Design review of a minibinder against a DUF1491 family protein

A phenylalanine on one of the target's strands was the only aromatic residue in a site otherwise rich in charged side chains. The target was a DUF1491 family protein from Alphaproteobacteria, and the binder was a 93-residue minibinder. All structures and outcomes here came from a prediction model, and none was measured in a laboratory.

Target sequence: MRLKSSIWVSAYLRRCQSEGVFGAVSRRGAEEAGAVFVKVVLPDRTAMLYAPAPQTAYDDDRPFERVFAPVSAEPQPESAVDERLAREIRFDPDIWIVETEDRAGRHFLDLAKTG

Starting binder sequence: GEEAVERLRELIRSDEEPSEEEIAFVARFLLRNPKIEAEEGLEGIVIDVGRAPSVSLEQALAGLRLLRREAAKSSEEEKEAFFARLEELARRQ

This is the structural model for those sequences.
Amino acid sequence: MRLKSSIWVSAYLRRCQSEGVFGAVSRRGAEEAGAVFVKVVLPDRTAMLYAPAPQTAYDDDRPFERVFAPVSAEPQPESAVDERLAREIRFDPDIWIVETEDRAGRHFLDLAKTG
Amino acid sequence: GEEAVERLRELIRSDEEPSEEEIAFVARFLLRNPKIEAEEGLEGIVIDVGRAPSVSLEQALAGLRLLRREAAKSSEEEKEAFFARLEELARRQ
């Protein structure tokens, strides 16, 4: 089975720190299985939002890893990302929000494969 | 100590761009308090710099920005609970 969401998030924060990237939980979700969203803030007050990828994007050799997809092709104003996250919370109050900030937009996530 | 928490409270409540000295203060605060985890107030924030030998000015500024955003969304009661938690944490130094 997958790692508990709380454990995954803790390990992710340690990864960010090891790379010199600020990371924090900005909203705690359900310990066991809360979906994880990652907001990567850029210096110009824009952000990329990474959402859990659809289950169809998972492949056989990584069934236990969390795979993400960006919700937009380009960074969006941080306020717009925050409004989107507010809507996600209304639909599912169990979600986690992890926030990172990096000048280059590094995220260290496994992304869904295109195509 | 209590003085450090009061100074951080002032920075969190401020709308002004922090000076480099204020950002350096936040960096030192995070280094001395490597895991800030609010169970009450500013619901669910976790900042954990772990065993890092230093906290950069960029990281400190990002942390202050996060705290300001979350405080702006919080009631006065939630903010005071958070600062009381920080005072407790700092006293364990």

In the starting design, Q59, A62 and L66 on the binder's third helix lay against that phenylalanine, target F22. The same helix formed salt bridges from E58 to target R103, from R65 to target E101, and from R69 to target E78 and E99. Binder V46, on the second strand, paired its backbone with target V25. Each candidate made one edit to the reference, meaning the best design up to that point.

G44W replaced a binder loop glycine that lightly brushed target V25, R27 and R28. The model predicted impaired binding. The tryptophan only grazed target S26, although binder L66 gained contact with target E99. The large ring apparently found nowhere to settle, and the loop may have missed the flexibility of glycine.

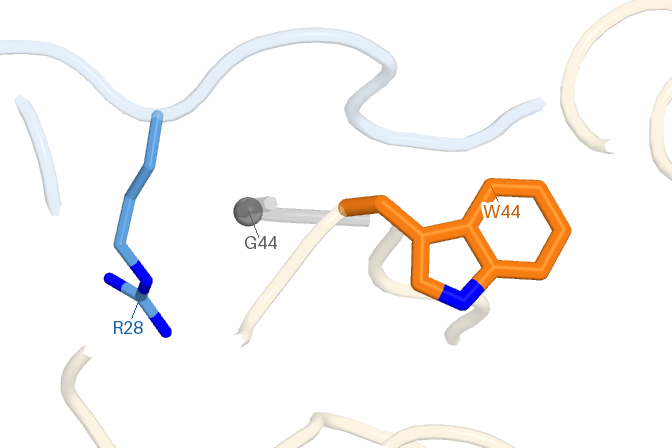
G44W near target R28, with the old side chain in gray, the new one in orange and target residues in blue. Only one of the repeated predictions is pictured each time, with dashes for its possible hydrogen bonds; the text follows the consensus of the predictions, so the two can differ.

A62M lengthened a third-helix alanine that rested against target F22 and E101. With this edit, the candidate ranked far below the reference in predicted binding. It could not be placed on the target with confidence, which suggested that the helix sat too close to leave room for methionine.

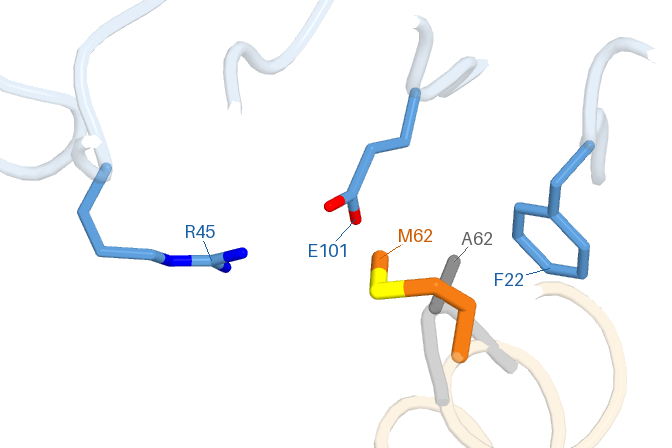
A62M with target F22, R45 and E101.

I45Y put an aromatic ring in place of a binder loop isoleucine that skimmed target V25, S26 and R28. The predicted outcome was a loss of affinity. Tyrosine stayed in faint contact with V25 and S26 alone, so it seemed to add bulk without any useful packing.

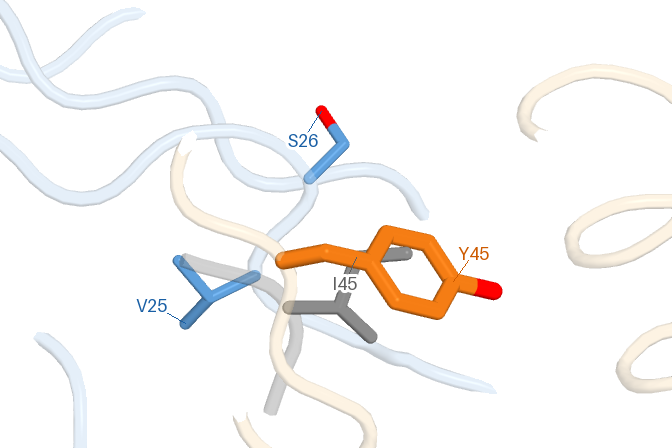
I45Y beside target V25 and S26.

V49L enlarged a binder loop valine that only just reached target Q17. Modelled binding was sharply reduced, and no reliable bound arrangement emerged. The valine's sparse contact did not explain so large an effect, though its branching close to the backbone may have helped shape the loop.

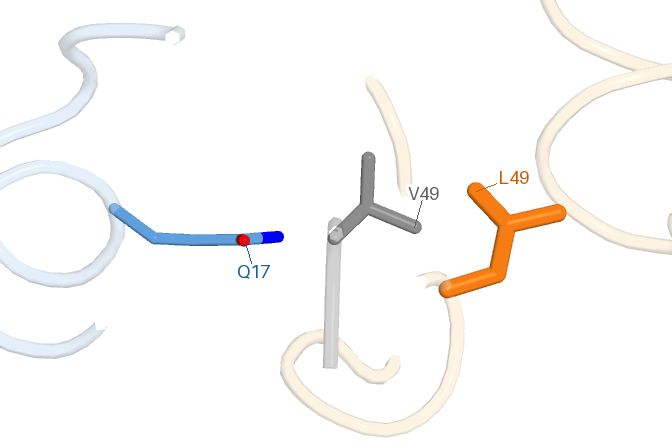
V49L near target Q17.

E70K reversed the charge of a third-helix glutamate that grazed target S26. This variant looked like a better binder in the prediction and became the reference. The lysine hydrogen-bonded to the backbone of S26, and binder E43 now lay against target R27. Lysine can donate a hydrogen bond to a backbone carbonyl, as a charged glutamate cannot, which probably contributed to the gain.

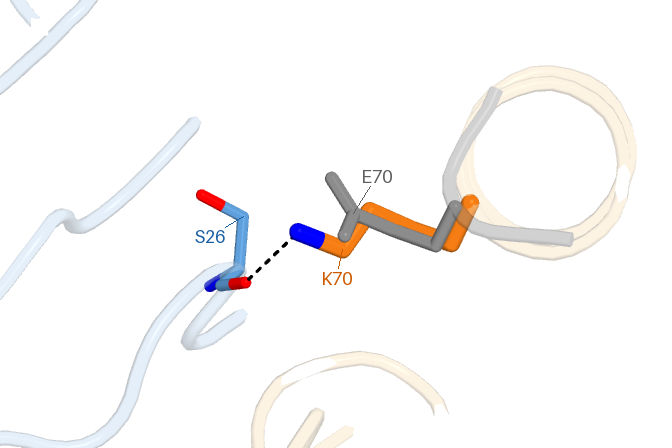
E70K beside target S26.

G44E placed an acid at the binder loop glycine, which now lightly touched target V25 and R28. The model predicted severely impaired binding. The glutamate lay against target R27 and R28 and paired its backbone with R27, but neighboring binder E43 lost its packing with R27 and its backbone bond to R28. The new contacts seemed to come at the cost of a more favorable loop arrangement.

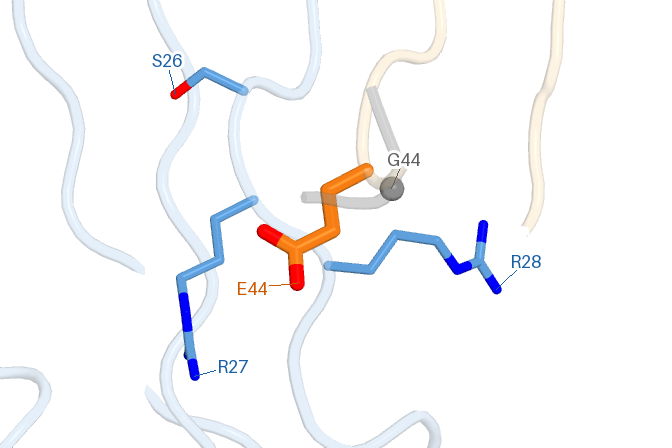
G44E with target S26, R27 and R28.

G44R gave a long, positive side chain to the same glycine at the fringe of target V25 and R28. The candidate ranked below the reference in expected binding. Arginine packed against R28 and hydrogen-bonded to its backbone, but sat near the positive target R27, and binder E43 again lost its contacts. New contacts from binder V49 to target Q17 and binder R69 to target E78 did not compensate. With aromatic, acidic and basic replacements all disfavored, the loop probably needed glycine's small size or backbone freedom.

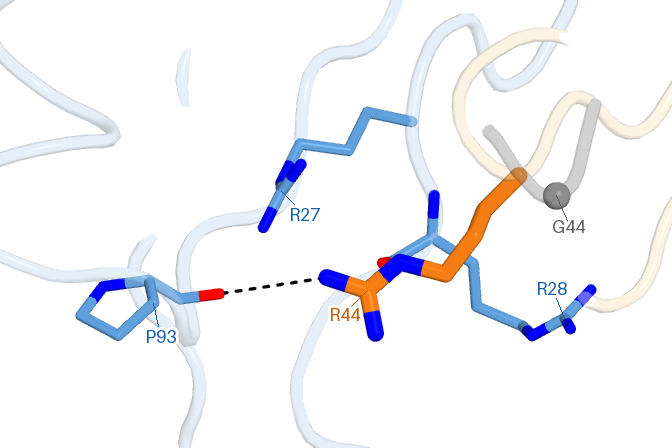
G44R with target R27, R28 and P93.

R69Y removed a third-helix arginine that formed salt bridges with target E78 and E99 while lying near the positive target K39 and R45. The predicted outcome was lower affinity. Tyrosine made a hydrogen bond to target D82 instead. The salt bridges were apparently worth more than that bond and any relief from charge repulsion.

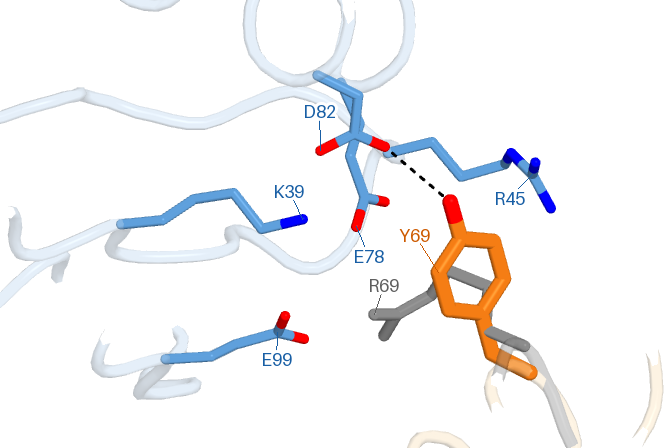
R69Y among target K39, R45, E78, D82 and E99.

A62N introduced a polar amide where the binder's alanine met target F22 and E101. Computed binding fell steeply. Asparagine kept both contacts, but binder R65 lost its salt bridge to E101. Taken with the methionine result, this pointed to a tight space that suited neither a greasy nor a polar enlargement.

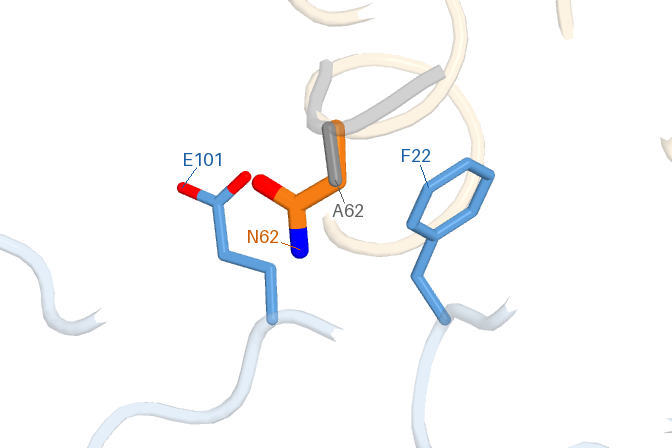
A62N with target F22 and E101.

G63A added a methyl group to a third-helix glycine that scarcely reached target F22. The variant looked like a stronger binder in the model and was carried forward along with E70K. The alanine packed against F22, probably filling a small gap beside the ring. Alanine also favors a helix more than glycine does, so it may have steadied this segment.

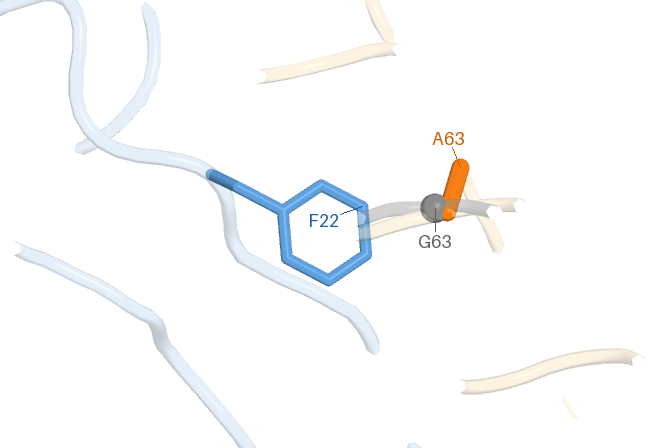
G63A beside target F22.

K70Q exchanged the binder lysine that hydrogen-bonded to the backbone of target S26 for a neutral amide. The model predicted weaker binding. Glutamine kept that bond, so the bond alone could not account for lysine's advantage. Positive charge or longer reach may have mattered, and either would also fit the poorer showing of glutamate.

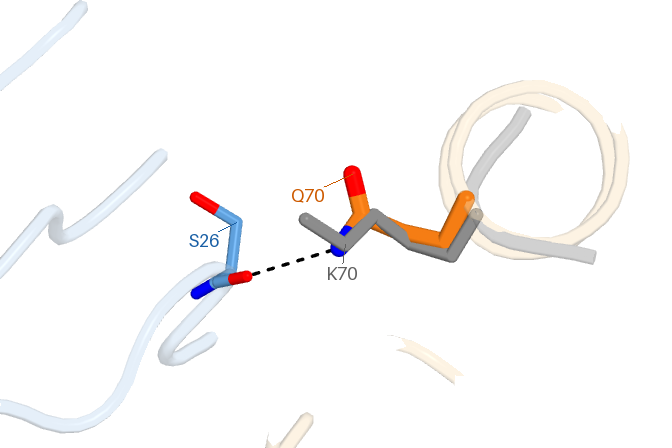
K70Q beside target S26.

L66F set an aromatic ring at a third-helix leucine that leaned on target F22. The candidate ranked far below the reference in predicted binding, and its position on the target became uncertain. Aromatic rings often pack well together, but the larger, more rigid side chain probably did not fit between this helix and the target strand.

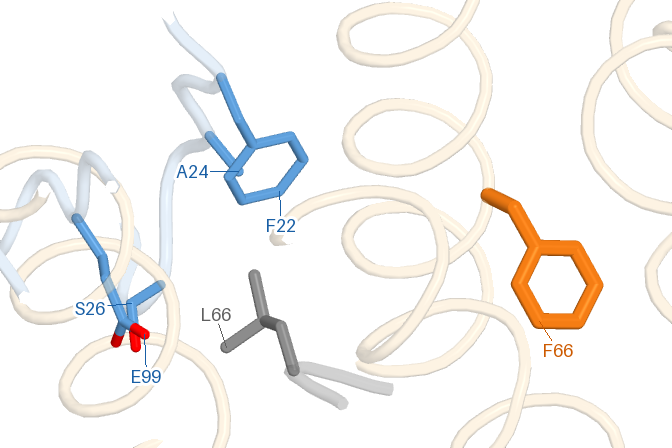
L66F laid onto the earlier design's pose, with target F22, A24, S26 and E99.

A52T altered a binder loop alanine that had only marginal contact with target Q17 in the reference. The predicted outcome was essentially no change in affinity, and alanine was retained. Threonine made no consistent contact with the target, suggesting a peripheral position that contributed little.

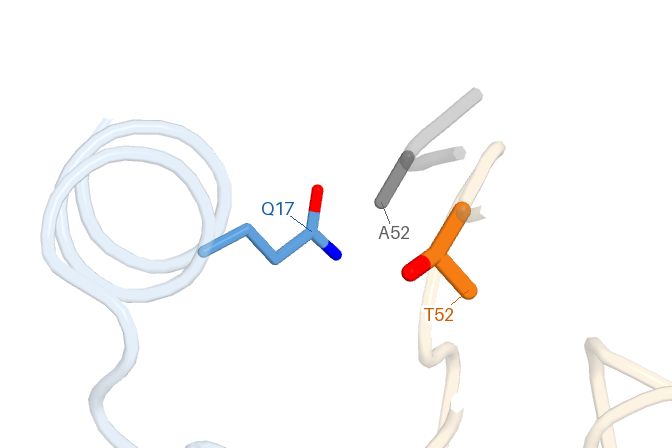
A52T near target Q17.

E43S shortened the binder loop glutamate that lay against target R27 and paired its backbone with target R28. Predicted binding was reduced. Serine held no lasting contact, although binder R69 gained packing with target E78 and binder K73 formed a salt bridge with target D82. The long acidic side chain had probably helped hold the loop beside the target's arginines.

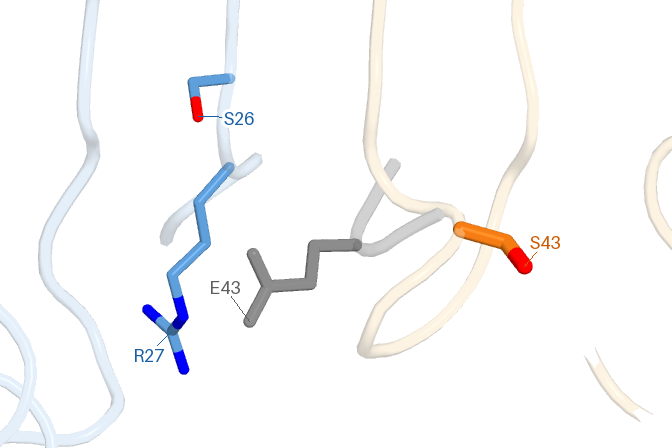
E43S with target S26 and R27.

A38Y placed a large ring on the binder's first strand, where the alanine's backbone hydrogen-bonded to target R28. The variant looked like a much poorer binder in the model. Tyrosine had no stable contact with the target. Its bulk may have shifted the strand, since even a residue that binds through its backbone needs a side chain that fits.

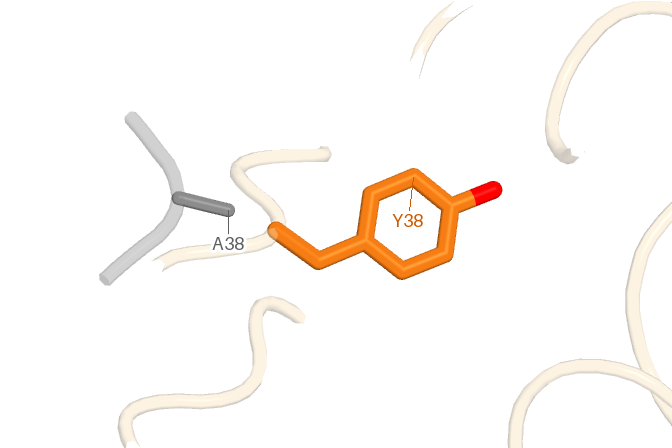
A38Y, with no target residue close enough to be drawn.

I45V trimmed the binder loop isoleucine, which lightly touched target V25 and R28. The model predicted improved binding, and the edit joined E70K and G63A in the reference. Valine itself only brushed target V25 and S26, but binder L66 moved its packing from target F22 to S26, and binder K70 also packed against S26. The smaller residue may have let the helix settle closer to the target strand, consistent with the loss seen for bulky tyrosine.

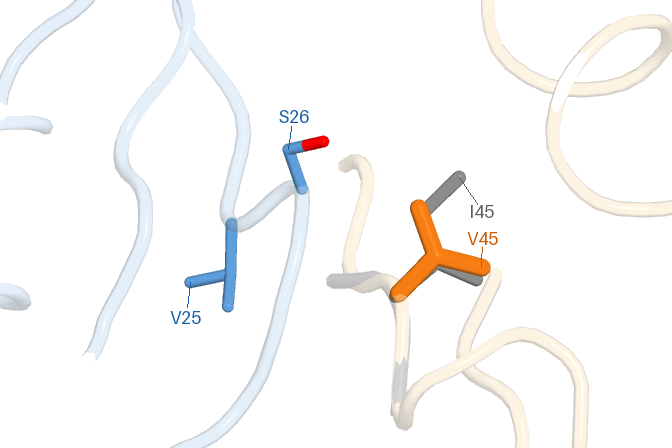
I45V beside target V25 and S26.

R65E reversed the charge of a third-helix arginine that now lay against target R45 despite their like charges. The candidate ranked far below the reference in computed binding. Glutamate formed no salt bridge with R45 and instead sat near the negative target E101, while binder A62 lost its contact with E101. Repulsion between the acids probably unsettled this part of the helix.

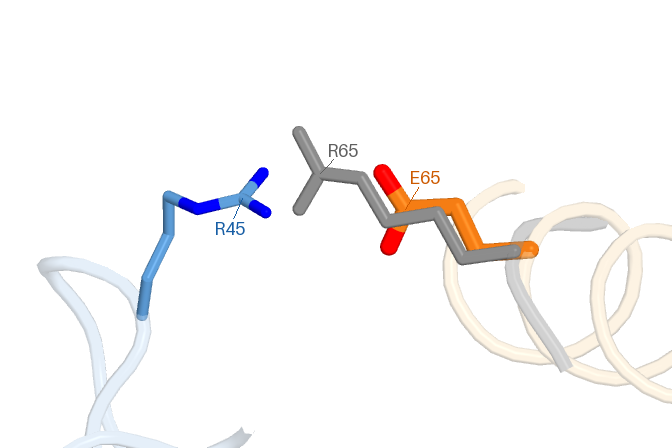
R65E near target R45.

E43A cut back the binder glutamate that rested on target R27 and shared a backbone hydrogen bond with target R28. The predicted outcome was a large loss of affinity. Alanine merely skimmed target S26, R27 and R28. Binder L66 returned from S26 to target F22, and binder K70 lost its packing and its hydrogen bond with the S26 side chain. Together with the serine result, this suggested that the glutamate anchored the loop, with effects here reaching the helix.

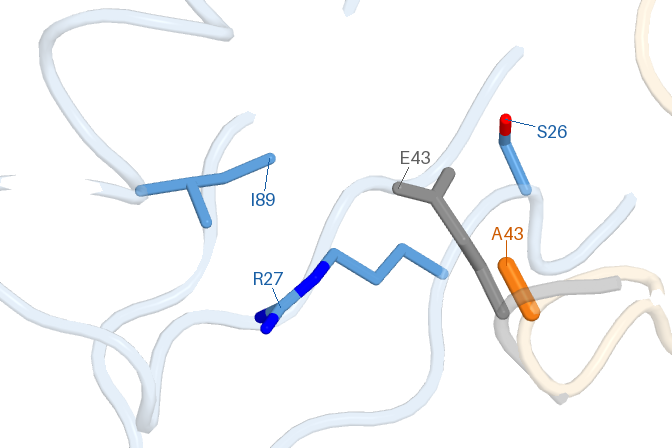
E43A with target S26, R27 and I89.

The best design overall carried I45V, G63A and E70K. It ranked far above the start in predicted binding, and its interface was modelled with confidence.

Final binder sequence: GEEAVERLRELIRSDEEPSEEEIAFVARFLLRNPKIEAEEGLEGVVIDVGRAPSVSLEQALAALRLLRRKAAKSSEEEKEAFFARLEELARRQ

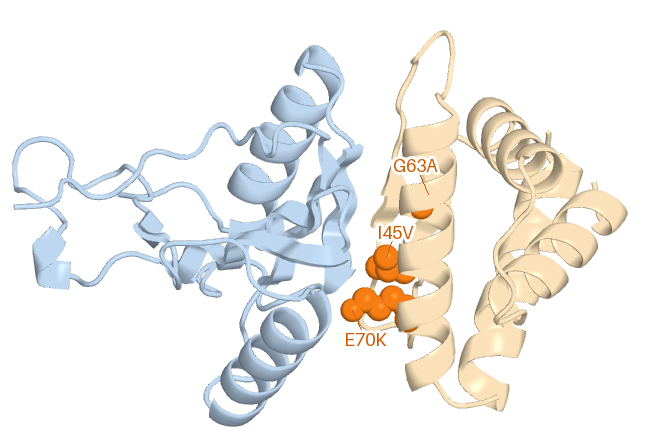
The whole final complex, with the target in pale blue, the binder in pale orange and the side chains that differ from the start as orange spheres.

The predictions favored a binder helix that met target F22 with small side chains: alanine at both 62 and 63, with Q59 alongside. Farther along, they favored leucine at 66 and lysine at 70 against target S26, arginine at 69 for target E78 and E99, and arginine over glutamate at 65, near target R45 and E101. Binder E58 kept its salt bridge to target R103, though neither it nor Q59 was varied.

Along target V25 to R28, the modelled interface relied on backbone hydrogen bonds from binder A38, E43, G44 and V46, while the backbone of binder V49 reached target Q17. Here the predictions favored alanine at 38, a long acidic side chain at 43 beside target R27, glycine at 44, and compact valines at 45 and 49. They argued against extra bulk at binder positions 38, 44, 45, 49, 62 and 66, against shortening E43, and against giving up the positive side chains at 65, 69 and 70, even when a replacement offered a contact of its own.